Side-chain swaps in a minibinder against a bacterial four-helix bundle

An arginine near the C-terminus of the target, a bacterial four-helix bundle protein, lay among two glutamates and two isoleucines of the starting 89-residue minibinder, making both charged and nonpolar contacts. All structures and binding outcomes described here were computed, and none was measured.

Target sequence: MQNFTLYQKIDDMSNYLFPVVERFPKSEKFALCTQIKNCVHTMIMNVIRMQKIHPKNIREKLRWARETDCRLEMLQHFIRHAHSRRYLSNKRLRLITEKLVELGRIIGGLIRRFSGAHS

Starting binder sequence: MDEELRELAMALEIAFIIGDVLEALEEFYEAGKKRGYTDNEIVEKYLDSVDWEELKEEGFNITREQMEEAVREALKELKEANGIEDDDE

Each design was compared with the reference, the best binder up to that point, which was initially the starting sequence. All swaps were in the binder.

E13Q+A24Y scored far below the reference. E13, in helix 1, had formed a salt bridge with target R113, and A24, in helix 2, had rested against target P55. The new design could not be placed reliably on the target. Tyrosine may have been too bulky beside the proline, but neither swap was tested alone.

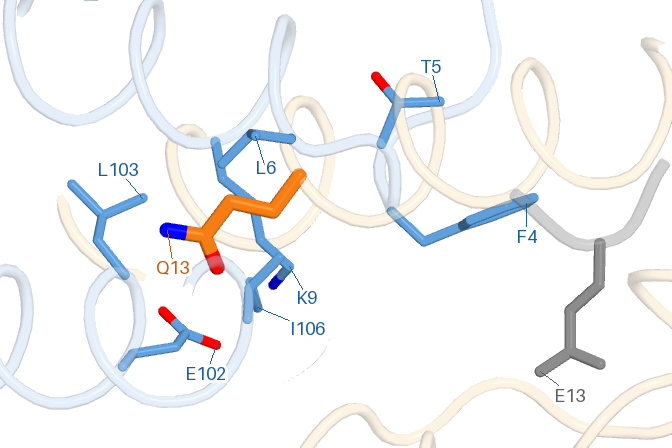
E13Q overlaid on the earlier pose with target F4, L6, K9 and I106, showing the old side chain in gray, the new one in orange and target residues in blue. Each close-up shows one of several predicted models, with close polar atoms joined by dashes; only those that persist from model to model count as bonds in the text.

A11K+G59A also scored far below the reference. A11, in helix 1, had contacted target P55, while loop residue G59 had only grazed target K9 and E102. No dependable binding arrangement emerged. One possibility was that the new lysine was repelled by target K56, next to the proline.

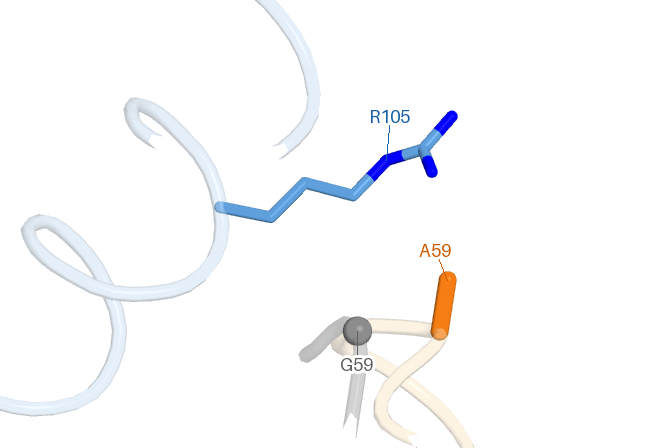
G59A overlaid on the earlier pose, with target R105.

With I18Q+E54D, the design scored below the reference. I18, at the end of helix 1, had nestled against target M50, Q51 and L110, whereas E54, in helix 4, hardly reached target R113. The new placement was uncertain, though putting a polar amide on a largely nonpolar patch was a plausible cost.

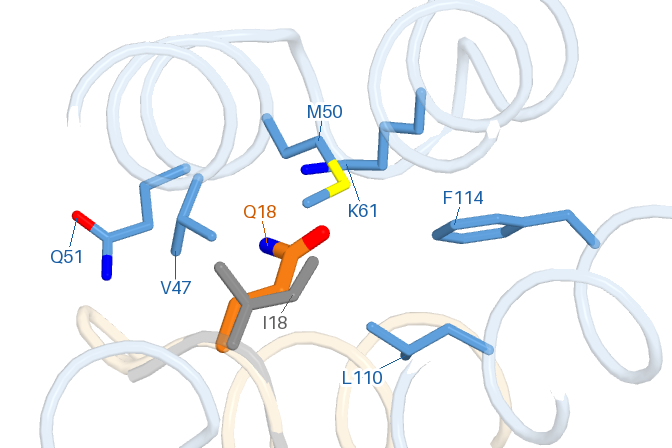
I18Q with target M50, Q51, L110 and F114.

E27L+E58D scored far above the reference. In helix 2, E27 had hydrogen-bonded to target H54, while L27 lay against target P55 and K56. In helix 4, D58 kept the salt bridges to target R112 and R113 and traded contact with G109 for a backbone-to-backbone hydrogen bond with I106. Binder L8 also gained contact with target K56, and binder E23 lost its hydrogen bond to target H54. Leucine probably suited the proline ring and the lysine's carbon chain, and the shorter acid may have let helix 4 sit closer. Both swaps were carried into the new reference.

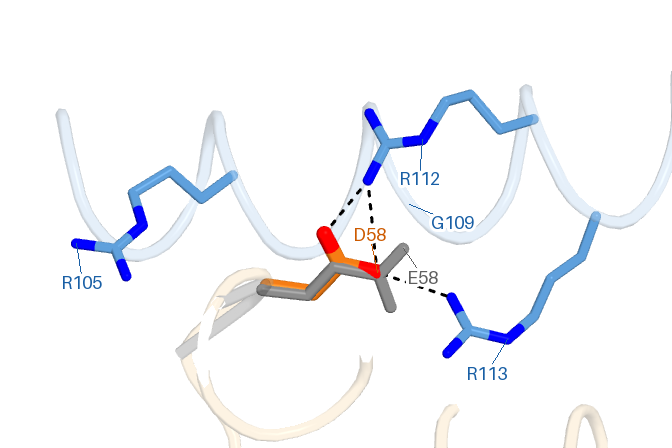
E58D with target R105, G109, R112 and R113.

L27F+F60Y scored far below this reference. L27 had covered target P55 and K56, and loop residue F60 had contacted target F4, T5 and I106. Both replacements were larger, so crowding was possible, but the modelled complex was too uncertain to show it.

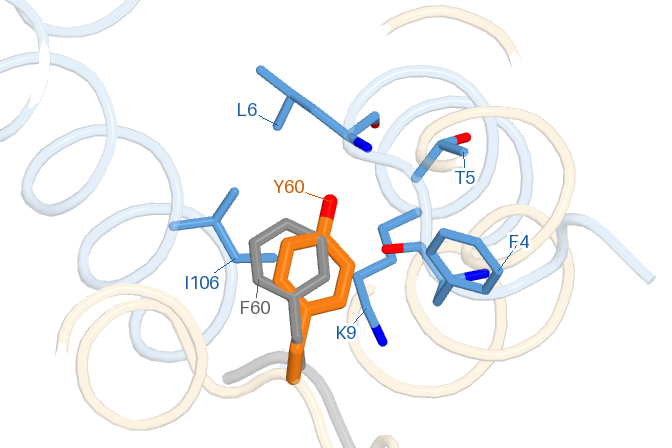
F60Y overlaid on the earlier pose, with target F4, T5 and I106.

The E13R+I62L design scored below the reference. The salt bridge to target R113 disappeared, and R13 found no stable partner. Binder M10 and I14 also lost contact with that arginine, with M10 meeting target A117 instead. Loop residue 62 touched target F4 before and after, so repulsion between the two arginines seemed the likelier cause.

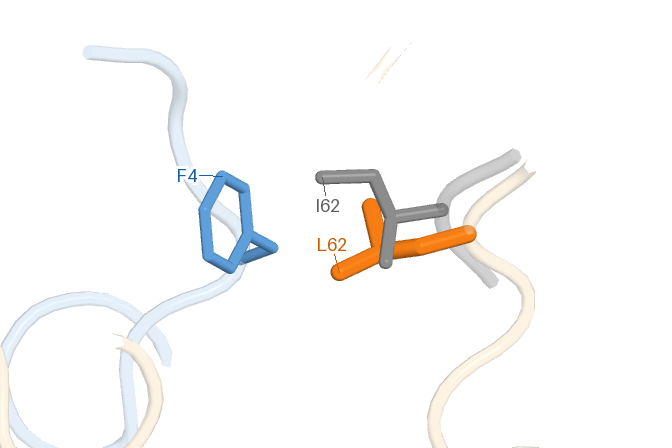
I62L with target F4.

A11L+G59A scored above the reference. Where A11 had reached only target P55, L11 extended to K56 and I58 as well. A59 settled against target R105, which glycine had merely brushed. Binder L8 lost its contact with target K56, and binder M10 its contact with target R113. The added nonpolar surface probably outweighed those losses. G59A had also appeared in the poorly scoring pair with A11K, which suggested that the choice at position 11 mattered, although the reference had changed in between. Both swaps were carried forward.

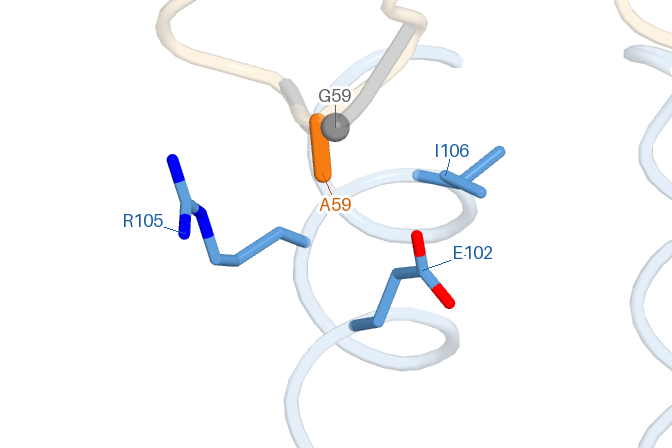
G59A with target E102, R105 and I106.

E13K+A59N scored far below the updated reference. K13 lost the salt bridge and only skimmed target R113, which paired with binder E54. N59 stayed against target R105 and added a hydrogen bond to E102, but binder D58 lost its backbone bond to target I106. Charge repulsion or displacement of the backbone near position 59 could have outweighed the new polar contacts.

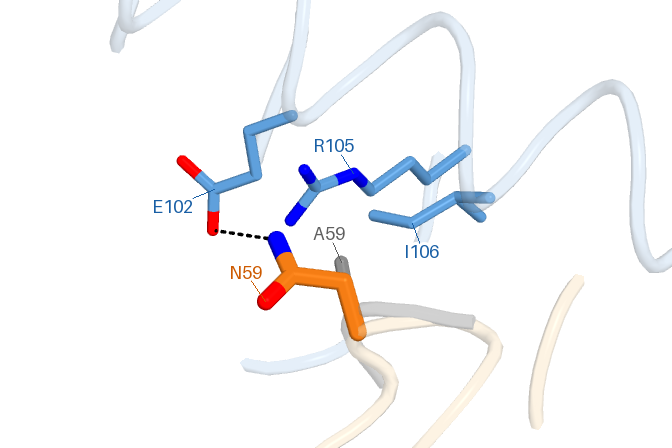
A59N with target E102, R105 and I106.

E13P+D58W gave a design that scored far below the reference. It had no trustworthy placement on the target. The swaps removed both acids that had paired with target R113, one of which also held R112. Proline may also have distorted helix 1, and tryptophan may not have fitted where aspartate approached target G109.

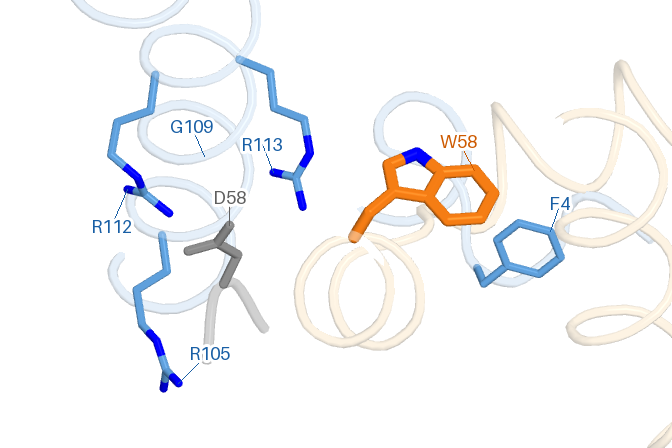
D58W overlaid on the earlier pose, with target G109, R112 and R113.

M10W+E57Q scored about level with the reference and was not kept. In helix 1, M10 had touched target A117, while W10 lay against target I58 and R113. Position 57, in helix 4, kept its backbone hydrogen bond to target R105. The large ring appeared to exchange contacts without a net benefit.

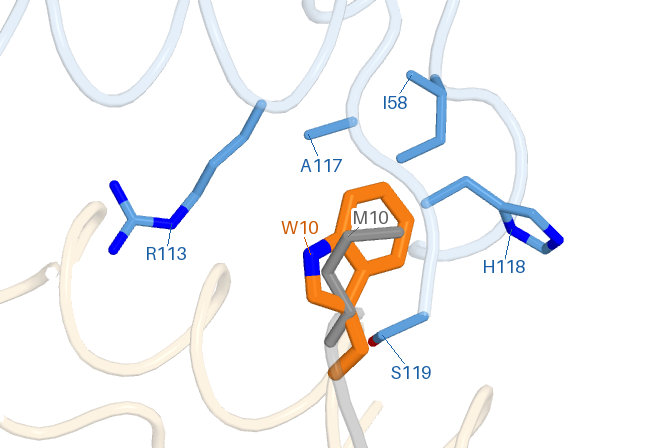
M10W with target I58, R113 and A117.

I18L+F60N likewise scored about even, leaving the reference unchanged. L18 retained contact with target M50 and the backbone hydrogen bond to Q51, though it no longer leaned on L110. N60 gave up target F4 and only grazed K9. Another aliphatic residue thus seemed acceptable at position 18, and the aromatic ring at 60 was dispensable in this pairing.

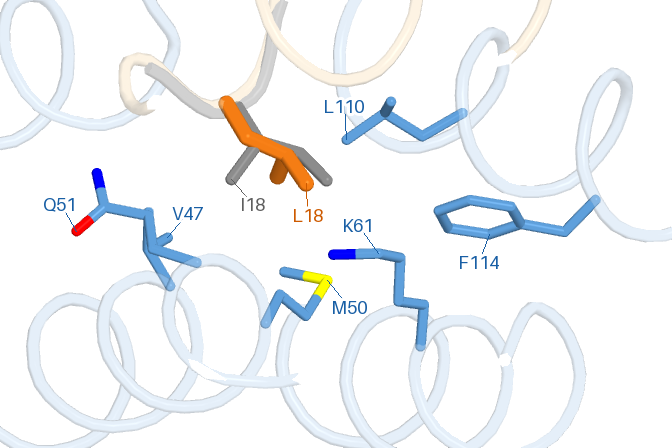
I18L with target M50, Q51 and L110.

The L11D+A59G design scored below the reference. D11 kept contact with target P55 and formed a salt bridge with K56, but lost I58. G59 fell back to faint contact with target R105 and I106, while binder M10 regained target R113. The new charge pair apparently did not make up for the nonpolar contact lost at the two positions.

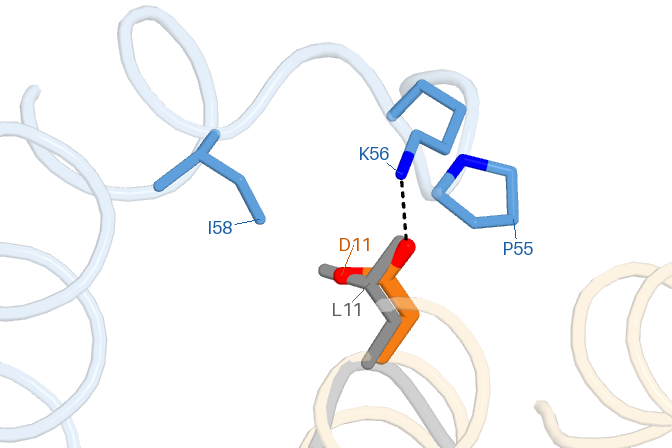
L11D with target P55, K56 and I58.

E13I+E54K scored on a par with the reference and was not adopted. I13 lost the salt bridge and scarcely met target R113, while position 54 stayed at the fringe of the interface. The bridge from E13 was therefore not essential here, perhaps because binder D58 could still pair with the arginine. Simple loss of that acid was unlikely to explain the earlier drops.

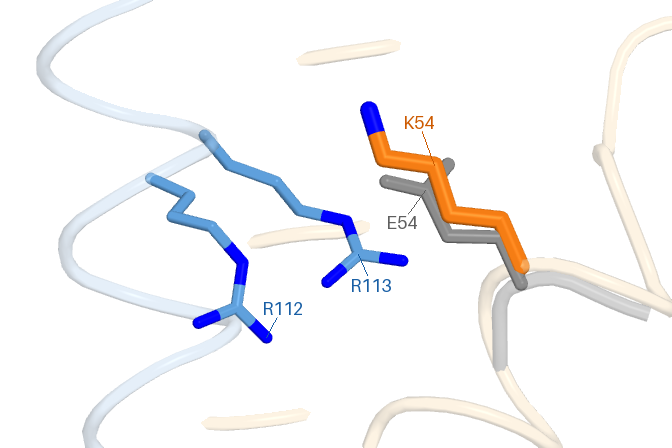
E54K with target R112 and R113.

With I18S+A70Y, the design scored far below the reference. S18 kept the backbone hydrogen bond to target Q51 but lost the side-chain contacts with M50, Q51 and L110. In helix 5, Y70 rested on target M1 and F4, which alanine had hardly reached, and hydrogen-bonded to N3. Binder E13 added close contact with target R113, and binder L11 lost target P55. The gains probably could not offset uncovering the patch beneath position 18.

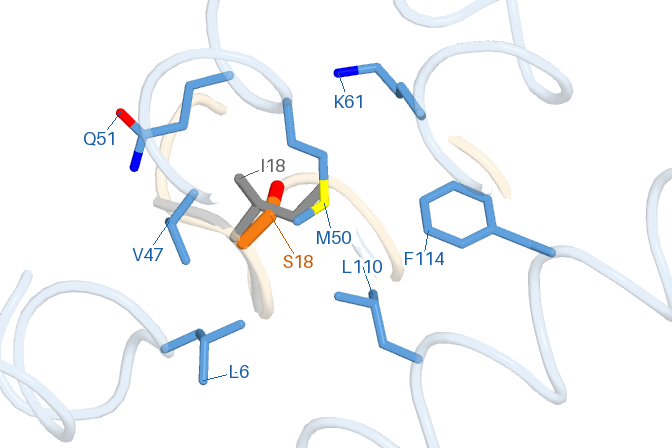
I18S with target M50, Q51, L110 and F114.

L8V+F60L scored far below the reference too. L8, in helix 1, had made only glancing contact with target K56, and F60 had rested on target F4. The new complex could not be modelled with confidence. The old contacts did not explain so large a drop, especially since asparagine had been tolerated at 60.

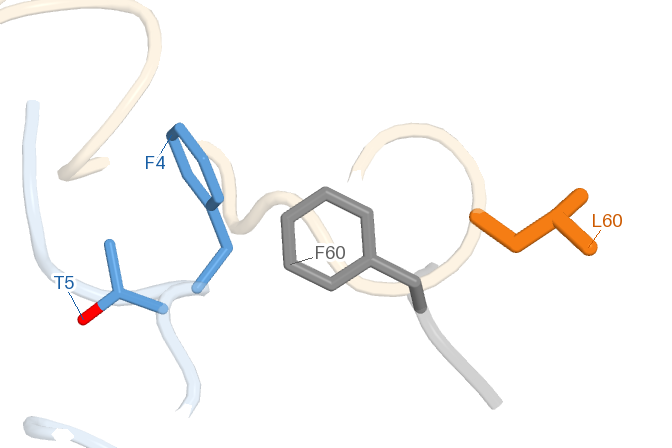
F60L overlaid on the earlier pose, with target F4 and T5.

L11T+I14T scored about the same as the reference, which stayed in place. T11 held target P55 but lost K56 and I58. One helical turn along, T14 kept target R113 and F114 and added L110. Binder M10 and I18 gained contact with target R113 and F114, respectively, and binder D20 formed a salt bridge with target K61. These gains may have balanced the loss at 11.

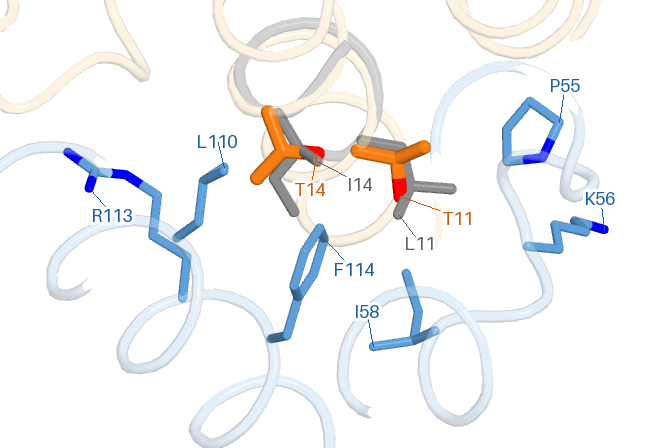
L11T and I14T with target P55, K56, I58, L110, R113 and F114.

I18H+A59Y scored far below the reference. H18 kept target M50 and Q51 and gained a hydrogen bond to K61, but lost L110. Y59 spread across target E102 and R105, while binder D58 lost its backbone bond to target I106, as it had in the design with N59. A polar ring at 18, excess bulk at 59, or both could have been responsible.

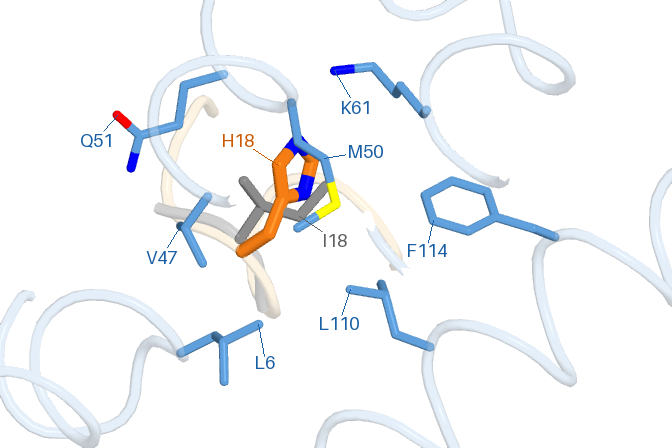
I18H with target M50, Q51, K61 and L110.

The best design overall carried A11L+E27L+E58D+G59A. It scored far above the start, and its interface was predicted with confidence.

Final binder sequence: MDEELRELAMLLEIAFIIGDVLEALELFYEAGKKRGYTDNEIVEKYLDSVDWEELKEDAFNITREQMEEAVREALKELKEANGIEDDDE

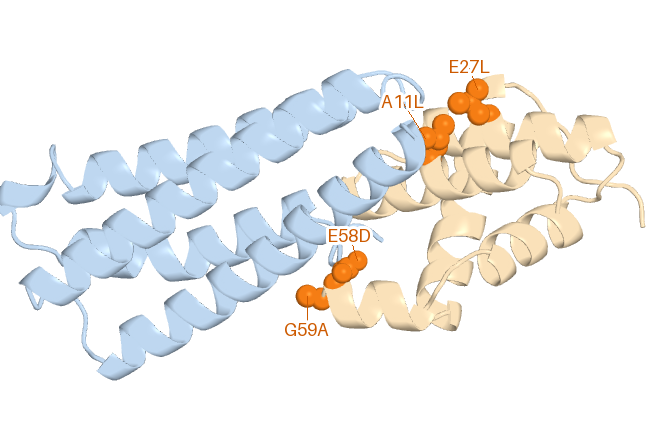
The final complex, with the target in pale blue, the binder in pale orange and the side chains changed by A11L, E27L, E58D and G59A as orange spheres.

The predictions favored a nonpolar face on helix 1, with binder I14, I17 and I18 covering the target surface formed by M50, L110, R113 and F114. Position 18 did best as isoleucine or leucine, and 14 tolerated threonine. Leucines at binder 11 and 27 suited the target's P55 and K56 loop, with threonine at 11 tolerated in one pairing. The favored design also set a short acid at binder 58 against target R112 and R113, a small alanine at 59 against target R105, and binder F16, F60 and I62 around target F4.

Because the swaps came in pairs, the things to avoid were inferred rather than isolated. The predictions disfavored designs with polar residues at binder 18, charge at 11, positive charge or proline at 13, aromatic bulk at 24, 27 or 58, and side chains larger than alanine at 59.